A histidine flanked by arginines and exposed hydrophobic side chains marks the middle of this site on an Hpt domain-containing protein from Pseudoxanthomas. The binder is a 63-residue, three-helix miniprotein. All structures and outcomes here are computed predictions, and none comes from an experiment.

Target sequence: MKMGREQTPPYPVLAALLGGDGRKMRSILRVFHLSVSKDIEAIEQAAARGQWFVVLRLAHRISIGCRQIGEERMAEELISDVVSAIECARTGAGSFARQFRGARHGLIQVLNLAEAYAAADELDSVA

Starting binder: MEEELEELFDFPENKLKKLFKEKYGYDPEDAKTPEDFKKIAKFYDKYAEIYAEGLKEKIKNLK

Here is the predicted structure of the unmutated complex.
């Protein structure tokens, strides 16, 4: 892919919006990490209770956050996967948790990168 | 600032429930069938995309 040689910052959409302000970027990514982490847990709890509209609502909340930090592909894949997982659970074809596993792992990868970026200047904060 | 940043990750669900009910004639909270959930997801995803784009102005203006 030609894009593999690109020399862009990790979050180019967010950087463009913030004029490259690293402190604001780290703050946004920290809140993103906290917010999405809580929403993933809430999705799993709601699914265990069969509260499928709540699951879908929380998925859309996460998708908003993903779009804000430039993860548009994850946002689209999440909604598609959650709809499919709800269908599987409601029709008895499988469990929500099993069908959601791929999206959950993708979200965790996004979260790990956001956390690492937000923590990159911990030395500056200590100083 | 973190309280202000949390608003960037909120979703105006009450407005969307009203708009959905006006268009399709039922409350999305009453969804029962797989077809219901697909319709809700498509409607909400369209507005989630538009809403996220609108929030970019708030991000640009953060102090």
């Amino acid at each position: 892919m030609k894009m593999g040689r690109e020399q862009t910052p990790p979050y180019p959409v967010l950087a463009a919006l913030l004029g490259g302000d690293g402190r604001k970027m780290r703050s946004i990514l920290r809140v993103f990490h906290l917010s999405v982490s809580k929403d993933i847990e809430a999705i799993e709890q709601a699914a265990a209770r069969g509260q499928w509209f709540v699951v879908l609502r929380l998925a859309h909340r996460i998708s908003i956050g993903c779009r804000q930090i430039g993860e548009e592909r994850m946002a689209e894949e999440l909604i598609s996967d959650v709809v499919s997982a709800i269908e599987c659970a409601r029709t008895g074809a499988g469990s929500f948790a099993r069908q959601f596993r791929g999206a959950r792992h993708g979200l965790i990868q996004v979260l790990n990168l956001a956390e690492a970026y937000a923590a990159a200047d911990e030395l500056d904060s200590v100083a | 600032m973190e309280e202000e940043l949390e608003e960037l990750f909120d979703f105006p669900e009450n407005k969307l429930k009203k708009l959905f009910k006006e268009k399709y004639g039922y409350d999305p909270e009453d969804a029962k069938t797989p077809e219901d959930f697909k319709k809700i997801a498509k409607f909400y995803d369209k507005y989630a995309e538009i809403y996220a784009e609108g929030l970019k102005e708030k991000i640009k203006n953060l102090k």

Each mutant is built from and compared with the current lead, initially the starting binder. Mutated residues belong to the binder, and the residues they touch belong to the target.

Problem: Binder F9 nestles among target V31, F32, G65 and Q68, A41 meets L56 and H60, and E49 touches R67. What are F9V, A41M and E49Q likely to do to binding?

Solution: Likely diminish it greatly. No reliable complex emerges. Losing the F9 ring may leave a hollow, but no mutation can be blamed alone.

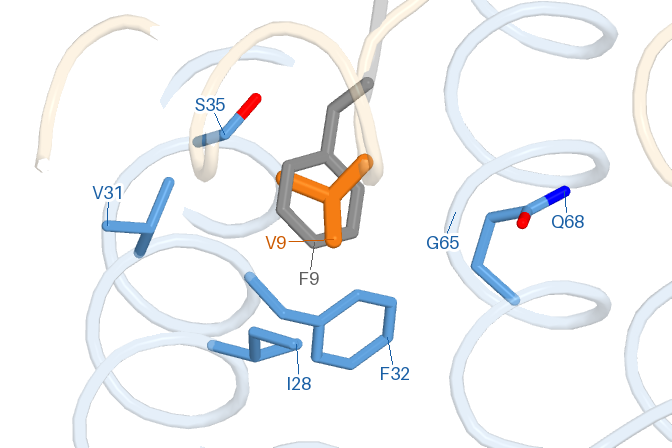
F9V, with the old side chain gray, the new one orange, and target residues including V31, F32 and Q68 blue. These views use one predicted model apiece and draw its polar contacts as dashes; the text follows the consensus of the predictions, so the two can differ.

Problem: A48 lies against I64, and K60 against L17. Can I order A48W with K60P without losing predicted binding?

Solution: No, predicted binding drops sharply, and the binder's placement is uncertain. Tryptophan may crowd I64, or proline may disrupt helix 3.

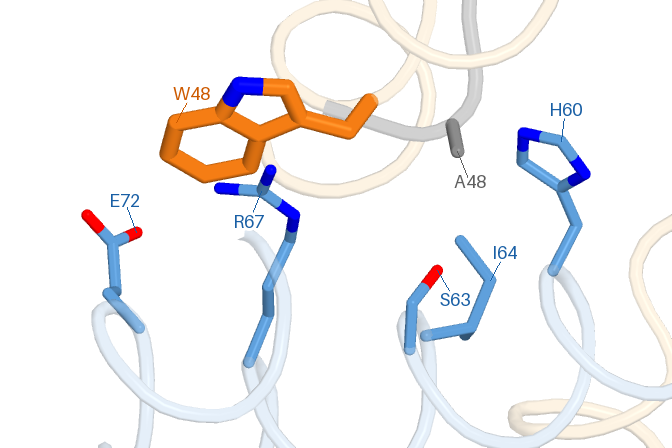
A48W laid onto the earlier design's pose, near target H60, I64 and R67.

Problem: A52 touches R67 and makes a backbone hydrogen bond with Q68. What is the expected effect of A52S on binding?

Solution: Essentially none is expected. Serine keeps both partners, probably because it is nearly as small as alanine.

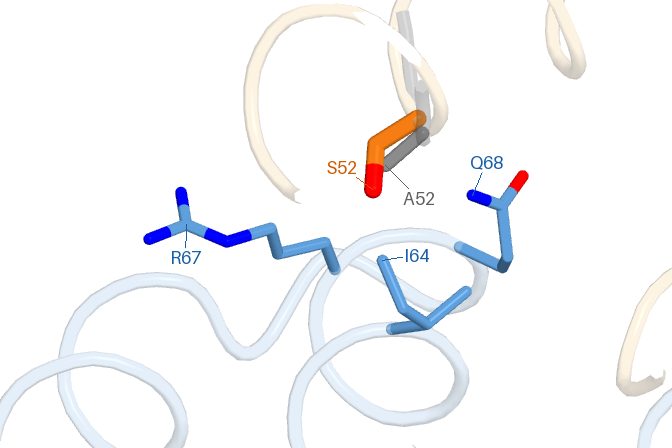
A52S beside target I64, R67 and Q68.

Problem: The binder's terminal K63 only grazes K24. What is K63R likely to do to binding?

Solution: Likely nothing. Arginine keeps the charge and remains just as peripheral.

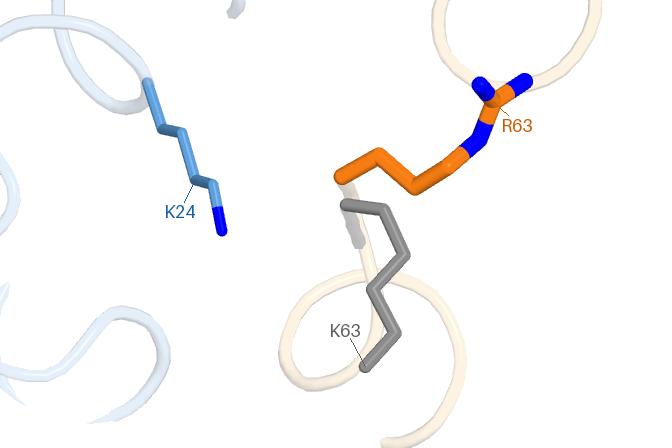
K63R beside target K24.

Problem: L5, in helix 1, rests on S27, I28 and V31. Can I order L5I without losing predicted binding?

Solution: Yes, binding is predicted to improve, and this mutant becomes the current lead. Isoleucine touches the same residues, so its branched shape may simply fit them better.

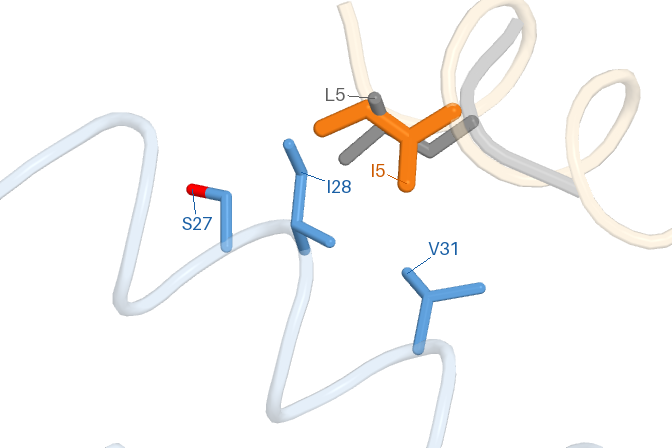
L5I beside target S27, I28 and V31.

Problem: I5 now covers that patch. What is the expected effect of I5F?

Solution: It is expected to diminish binding. Phenylalanine reaches the same partners, but binder F9 loses a backbone hydrogen bond with R61. The larger ring may displace helix 1.

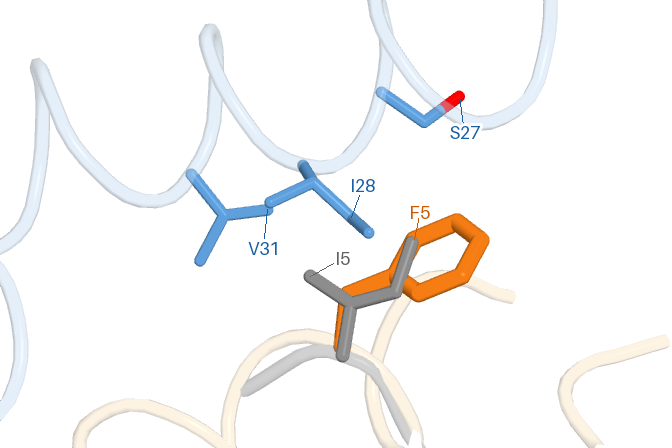
I5F beside target S27, I28 and V31.

Problem: Toward opposite ends of helix 3, P34 touches E87 and L55 touches Q68. What are P34D and L55K likely to do to binding?

Solution: Likely enhance it, and both enter the current lead. D34 forms a salt bridge with R90, though it sits near the like-charged E87, and K55 still touches Q68. The bridge may help, but neither mutation is tested alone.

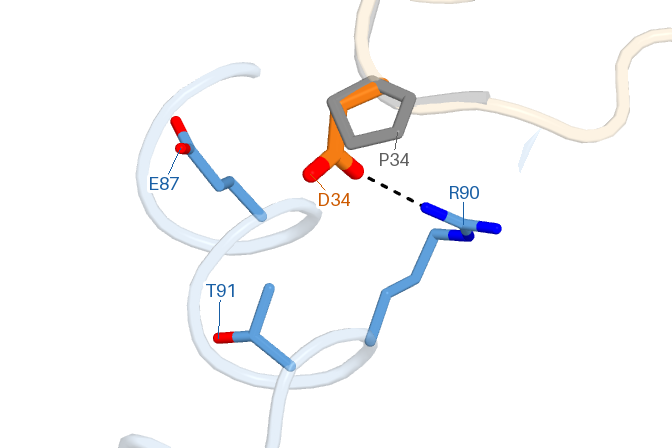
P34D beside target E87, R90 and T91.

Problem: N14 has no lasting target contact, while F37 lies against W52, I86 and R90. Can I order N14E with F37Y without losing predicted binding?

Solution: Yes, predicted binding holds steady, though neither is kept. Y37 gains contact with L56 while binder A41 loses it, perhaps an even trade.

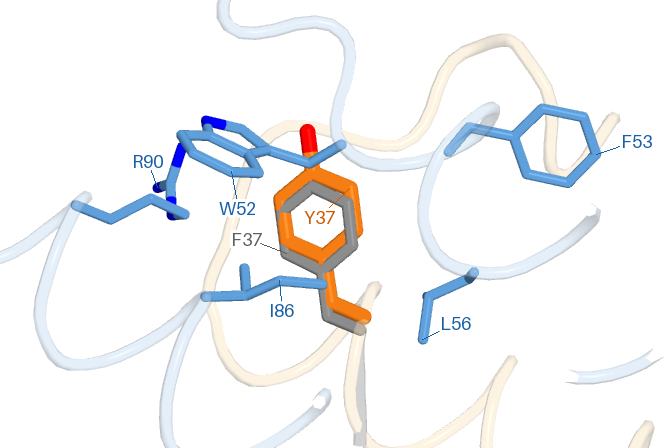
F37Y beside target W52, L56, I86 and R90.

Problem: In the binder's loops, D10 brushes R61 and I64, and D30 has no stable partner. What is the expected effect of D10E with D30K on binding?

Solution: No real change is expected. E10 stays marginal and K30 unengaged, which probably explains the tolerance.

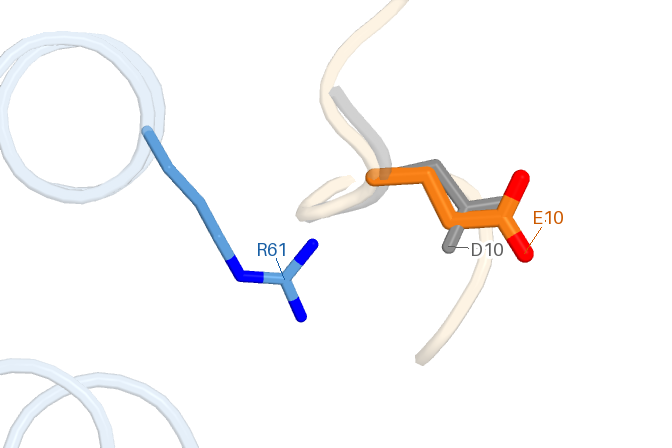
D10E beside target R61.

Problem: I40 sits against F53 and L56, and K55 against Q68. What are I40V and K55F likely to do to binding?

Solution: Likely diminish it greatly. Both keep their partners, but binder L8 and L62 lose I28. Valine may fill its space less well, or phenylalanine may disturb nearby packing.

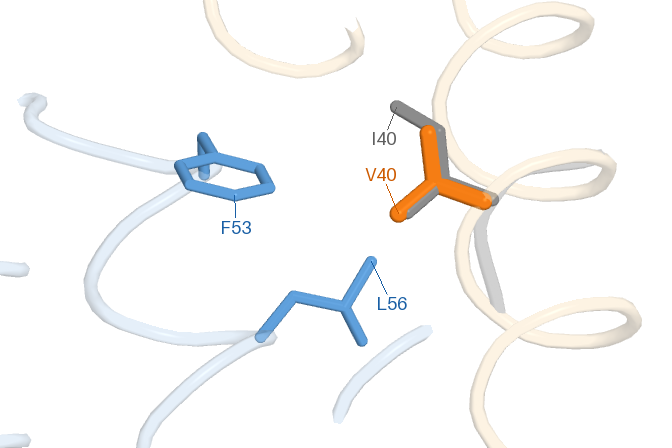
I40V beside target F53 and L56.

Problem: F9 sits among V31, F32, G65 and Q68, and E13 forms a salt bridge with R57. Can I order F9Y with E13Q without losing predicted binding?

Solution: No, predicted binding falls steeply. Y9 loses Q68, and Q13 touches R57 without the bridge. Either an added hydroxyl in a snug pocket or the missing charge could be responsible.

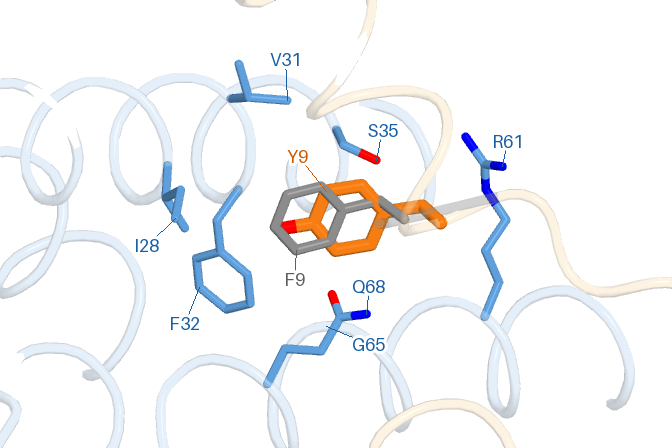
F9Y beside target V31, F32, G65 and Q68.

Problem: Along helix 3, A41 meets L56 and H60, Y51 meets I64, and K60 meets L17. What is the expected effect of A41N, Y51M and K60E?

Solution: Binding is expected to stay about level. N41 hydrogen-bonds to H60 and reaches V83, while M51 and E60 keep their partners. Losses elsewhere, including binder K38's salt bridge with E87, may offset the gains.

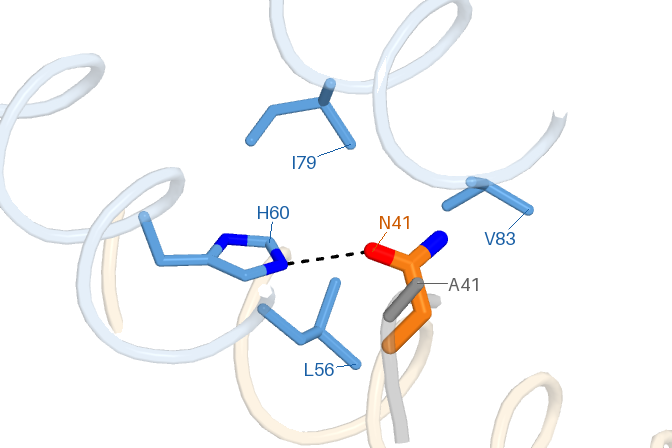
A41N beside target L56, H60 and V83.

Problem: L8, in helix 1, leans on I28. What is L8Y likely to do to binding?

Solution: Likely diminish it. Y8 gives up I28 and makes a backbone hydrogen bond with Q68, apparently a poor exchange for hydrophobic contact.

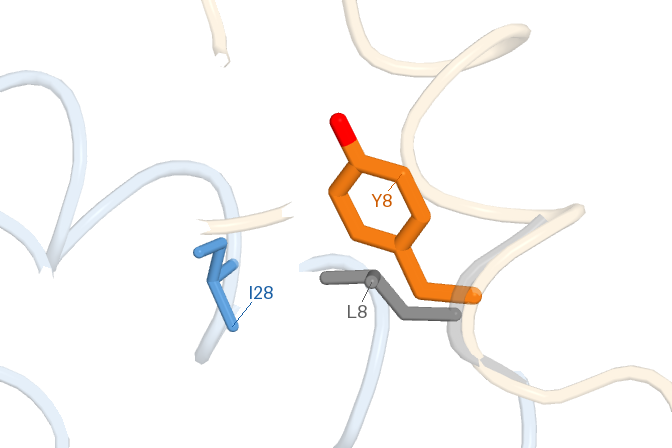
L8Y beside target I28.

Problem: F37 touches W52, I86 and R90, while D45 meets H60 and forms a salt bridge with R67. Can I order F37S with D45W without losing predicted binding?

Solution: No, a large drop is predicted. S37 only hydrogen-bonds to R90, and W45 lies against R67, A75, E76 and I79 without aspartate's polar bonds. Losing the ring, those bonds or both plausibly explains it.

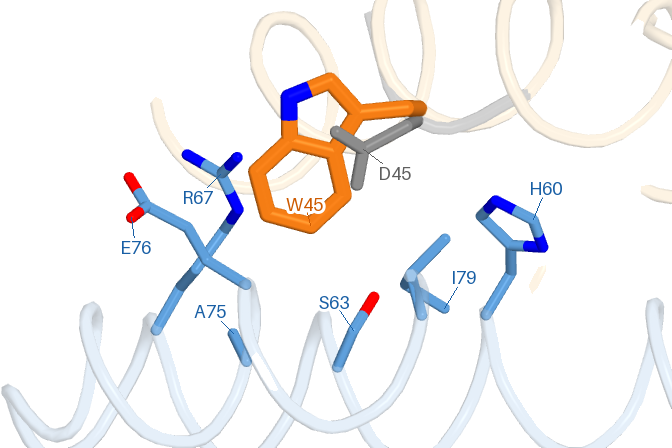
D45W beside target H60, R67, E76 and I79.

Problem: E13, in helix 2, pairs with the positively charged R57. What is the expected effect of E13L?

Solution: It is expected to diminish binding greatly. Leucine touches F53 and R57 but cannot form a salt bridge. Together with the mutant containing E13Q, this suggests that negative charge matters here.

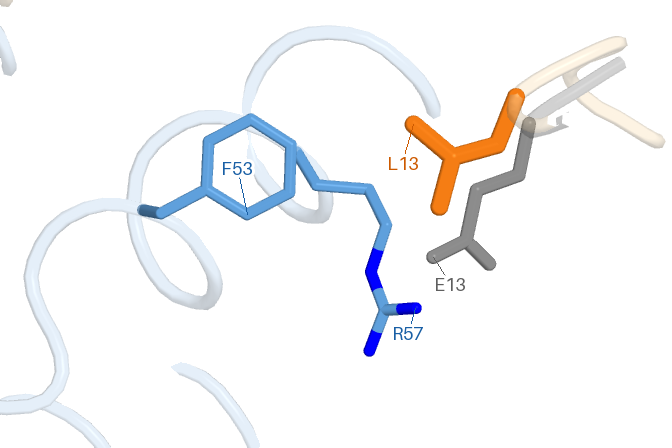
E13L beside target F53 and R57.

Problem: F37 contacts W52, I86 and R90. What is F37Y alone likely to do to binding?

Solution: Likely nothing. Y37 again takes over L56 from binder A41, and either ring seems to suit this patch.

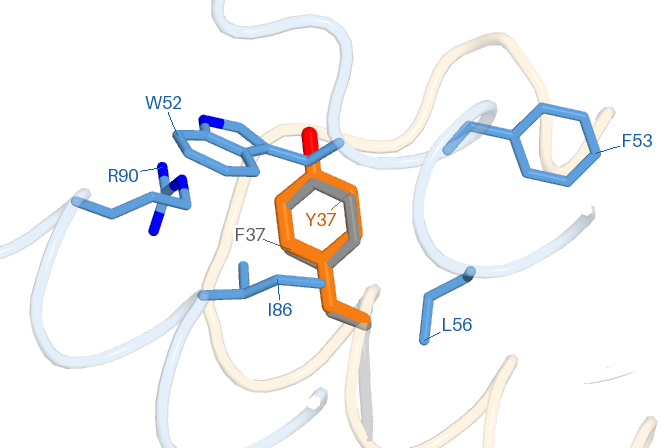
F37Y beside target W52, L56, I86 and R90.

Problem: N14, in helix 2, has no regular target partner. Can I order N14E alone without losing predicted binding?

Solution: Yes, binding is predicted to hold steady, presumably because glutamate also stays out of the interface.

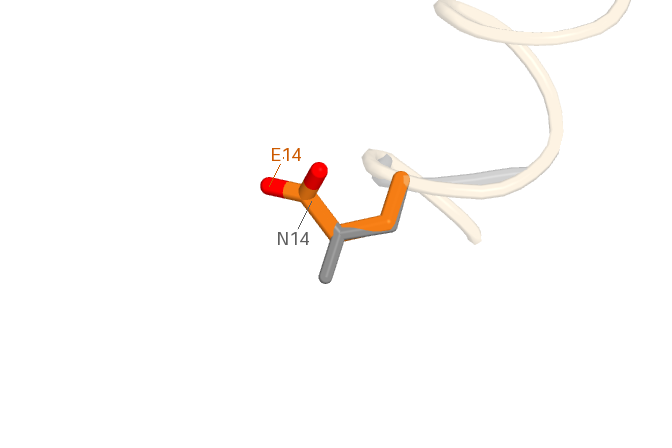
N14E, with no target residue close enough to draw.

Problem: L16 makes no lasting target contact, F37 meets W52, I86 and R90, and E49 touches R67. What is the expected effect of L16V, F37Y and E49K?

Solution: They are expected to enhance binding, and all three are kept. V16 remains unengaged, Y37 adds L56, and K49 touches R67 despite their like charges. F37Y alone is neutral, which points to the other mutations or the combination, but the contacts do not explain the gain.

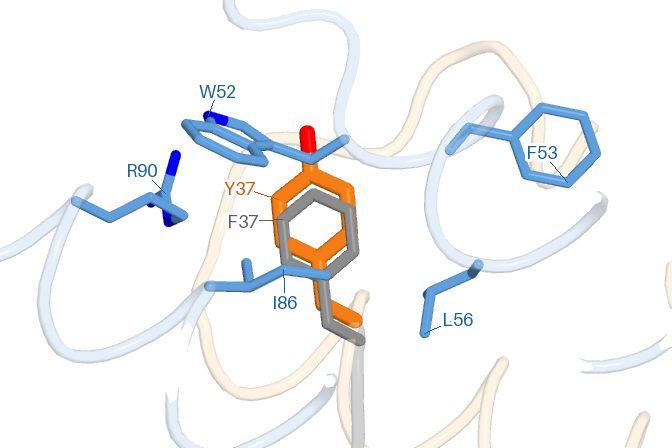
F37Y beside target W52, L56, I86 and R90.

The best design overall carries L5I, L16V, P34D, F37Y, E49K and L55K, and is predicted to bind far better than the starting binder.

Final sequence: MEEEIEELFDFPENKVKKLFKEKYGYDPEDAKTDEDYKKIAKFYDKYAKIYAEGKKEKIKNLK

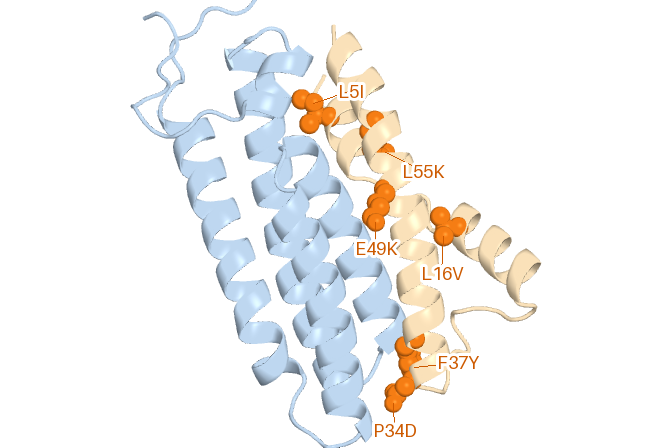
The final complex, with the target pale blue, the binder pale orange, and side chains that differ from the start as orange spheres.

The predictions favor a binder whose first helix fits hydrophobic side chains closely against target I28, V31 and F32: isoleucine at position 5, leucine at 8 and, judging from combined mutations, phenylalanine at 9. They also favor an acidic residue at 13, facing target R57.

Along helix 3, the better-predicted designs place phenylalanine or tyrosine at 37 against W52 and I86, isoleucine at 40 against F53 and L56, aspartate at 45 near H60, and small residues at 48 and 52 beside I64 and R67. Aspartate at 34, near R90, and lysine at 55, near Q68, are favored as a pair. Much of this helix's evidence comes from combined mutations.

The clearest things to avoid are aromatic rings at binder positions 5 and 8 and loss of the charge at 13. Mutants that include a shrunken residue at 9, 37 or 40, a bulky ring at 45, 48 or 55, or proline at 60 also have much weaker predicted binding, though the individual causes remain unresolved.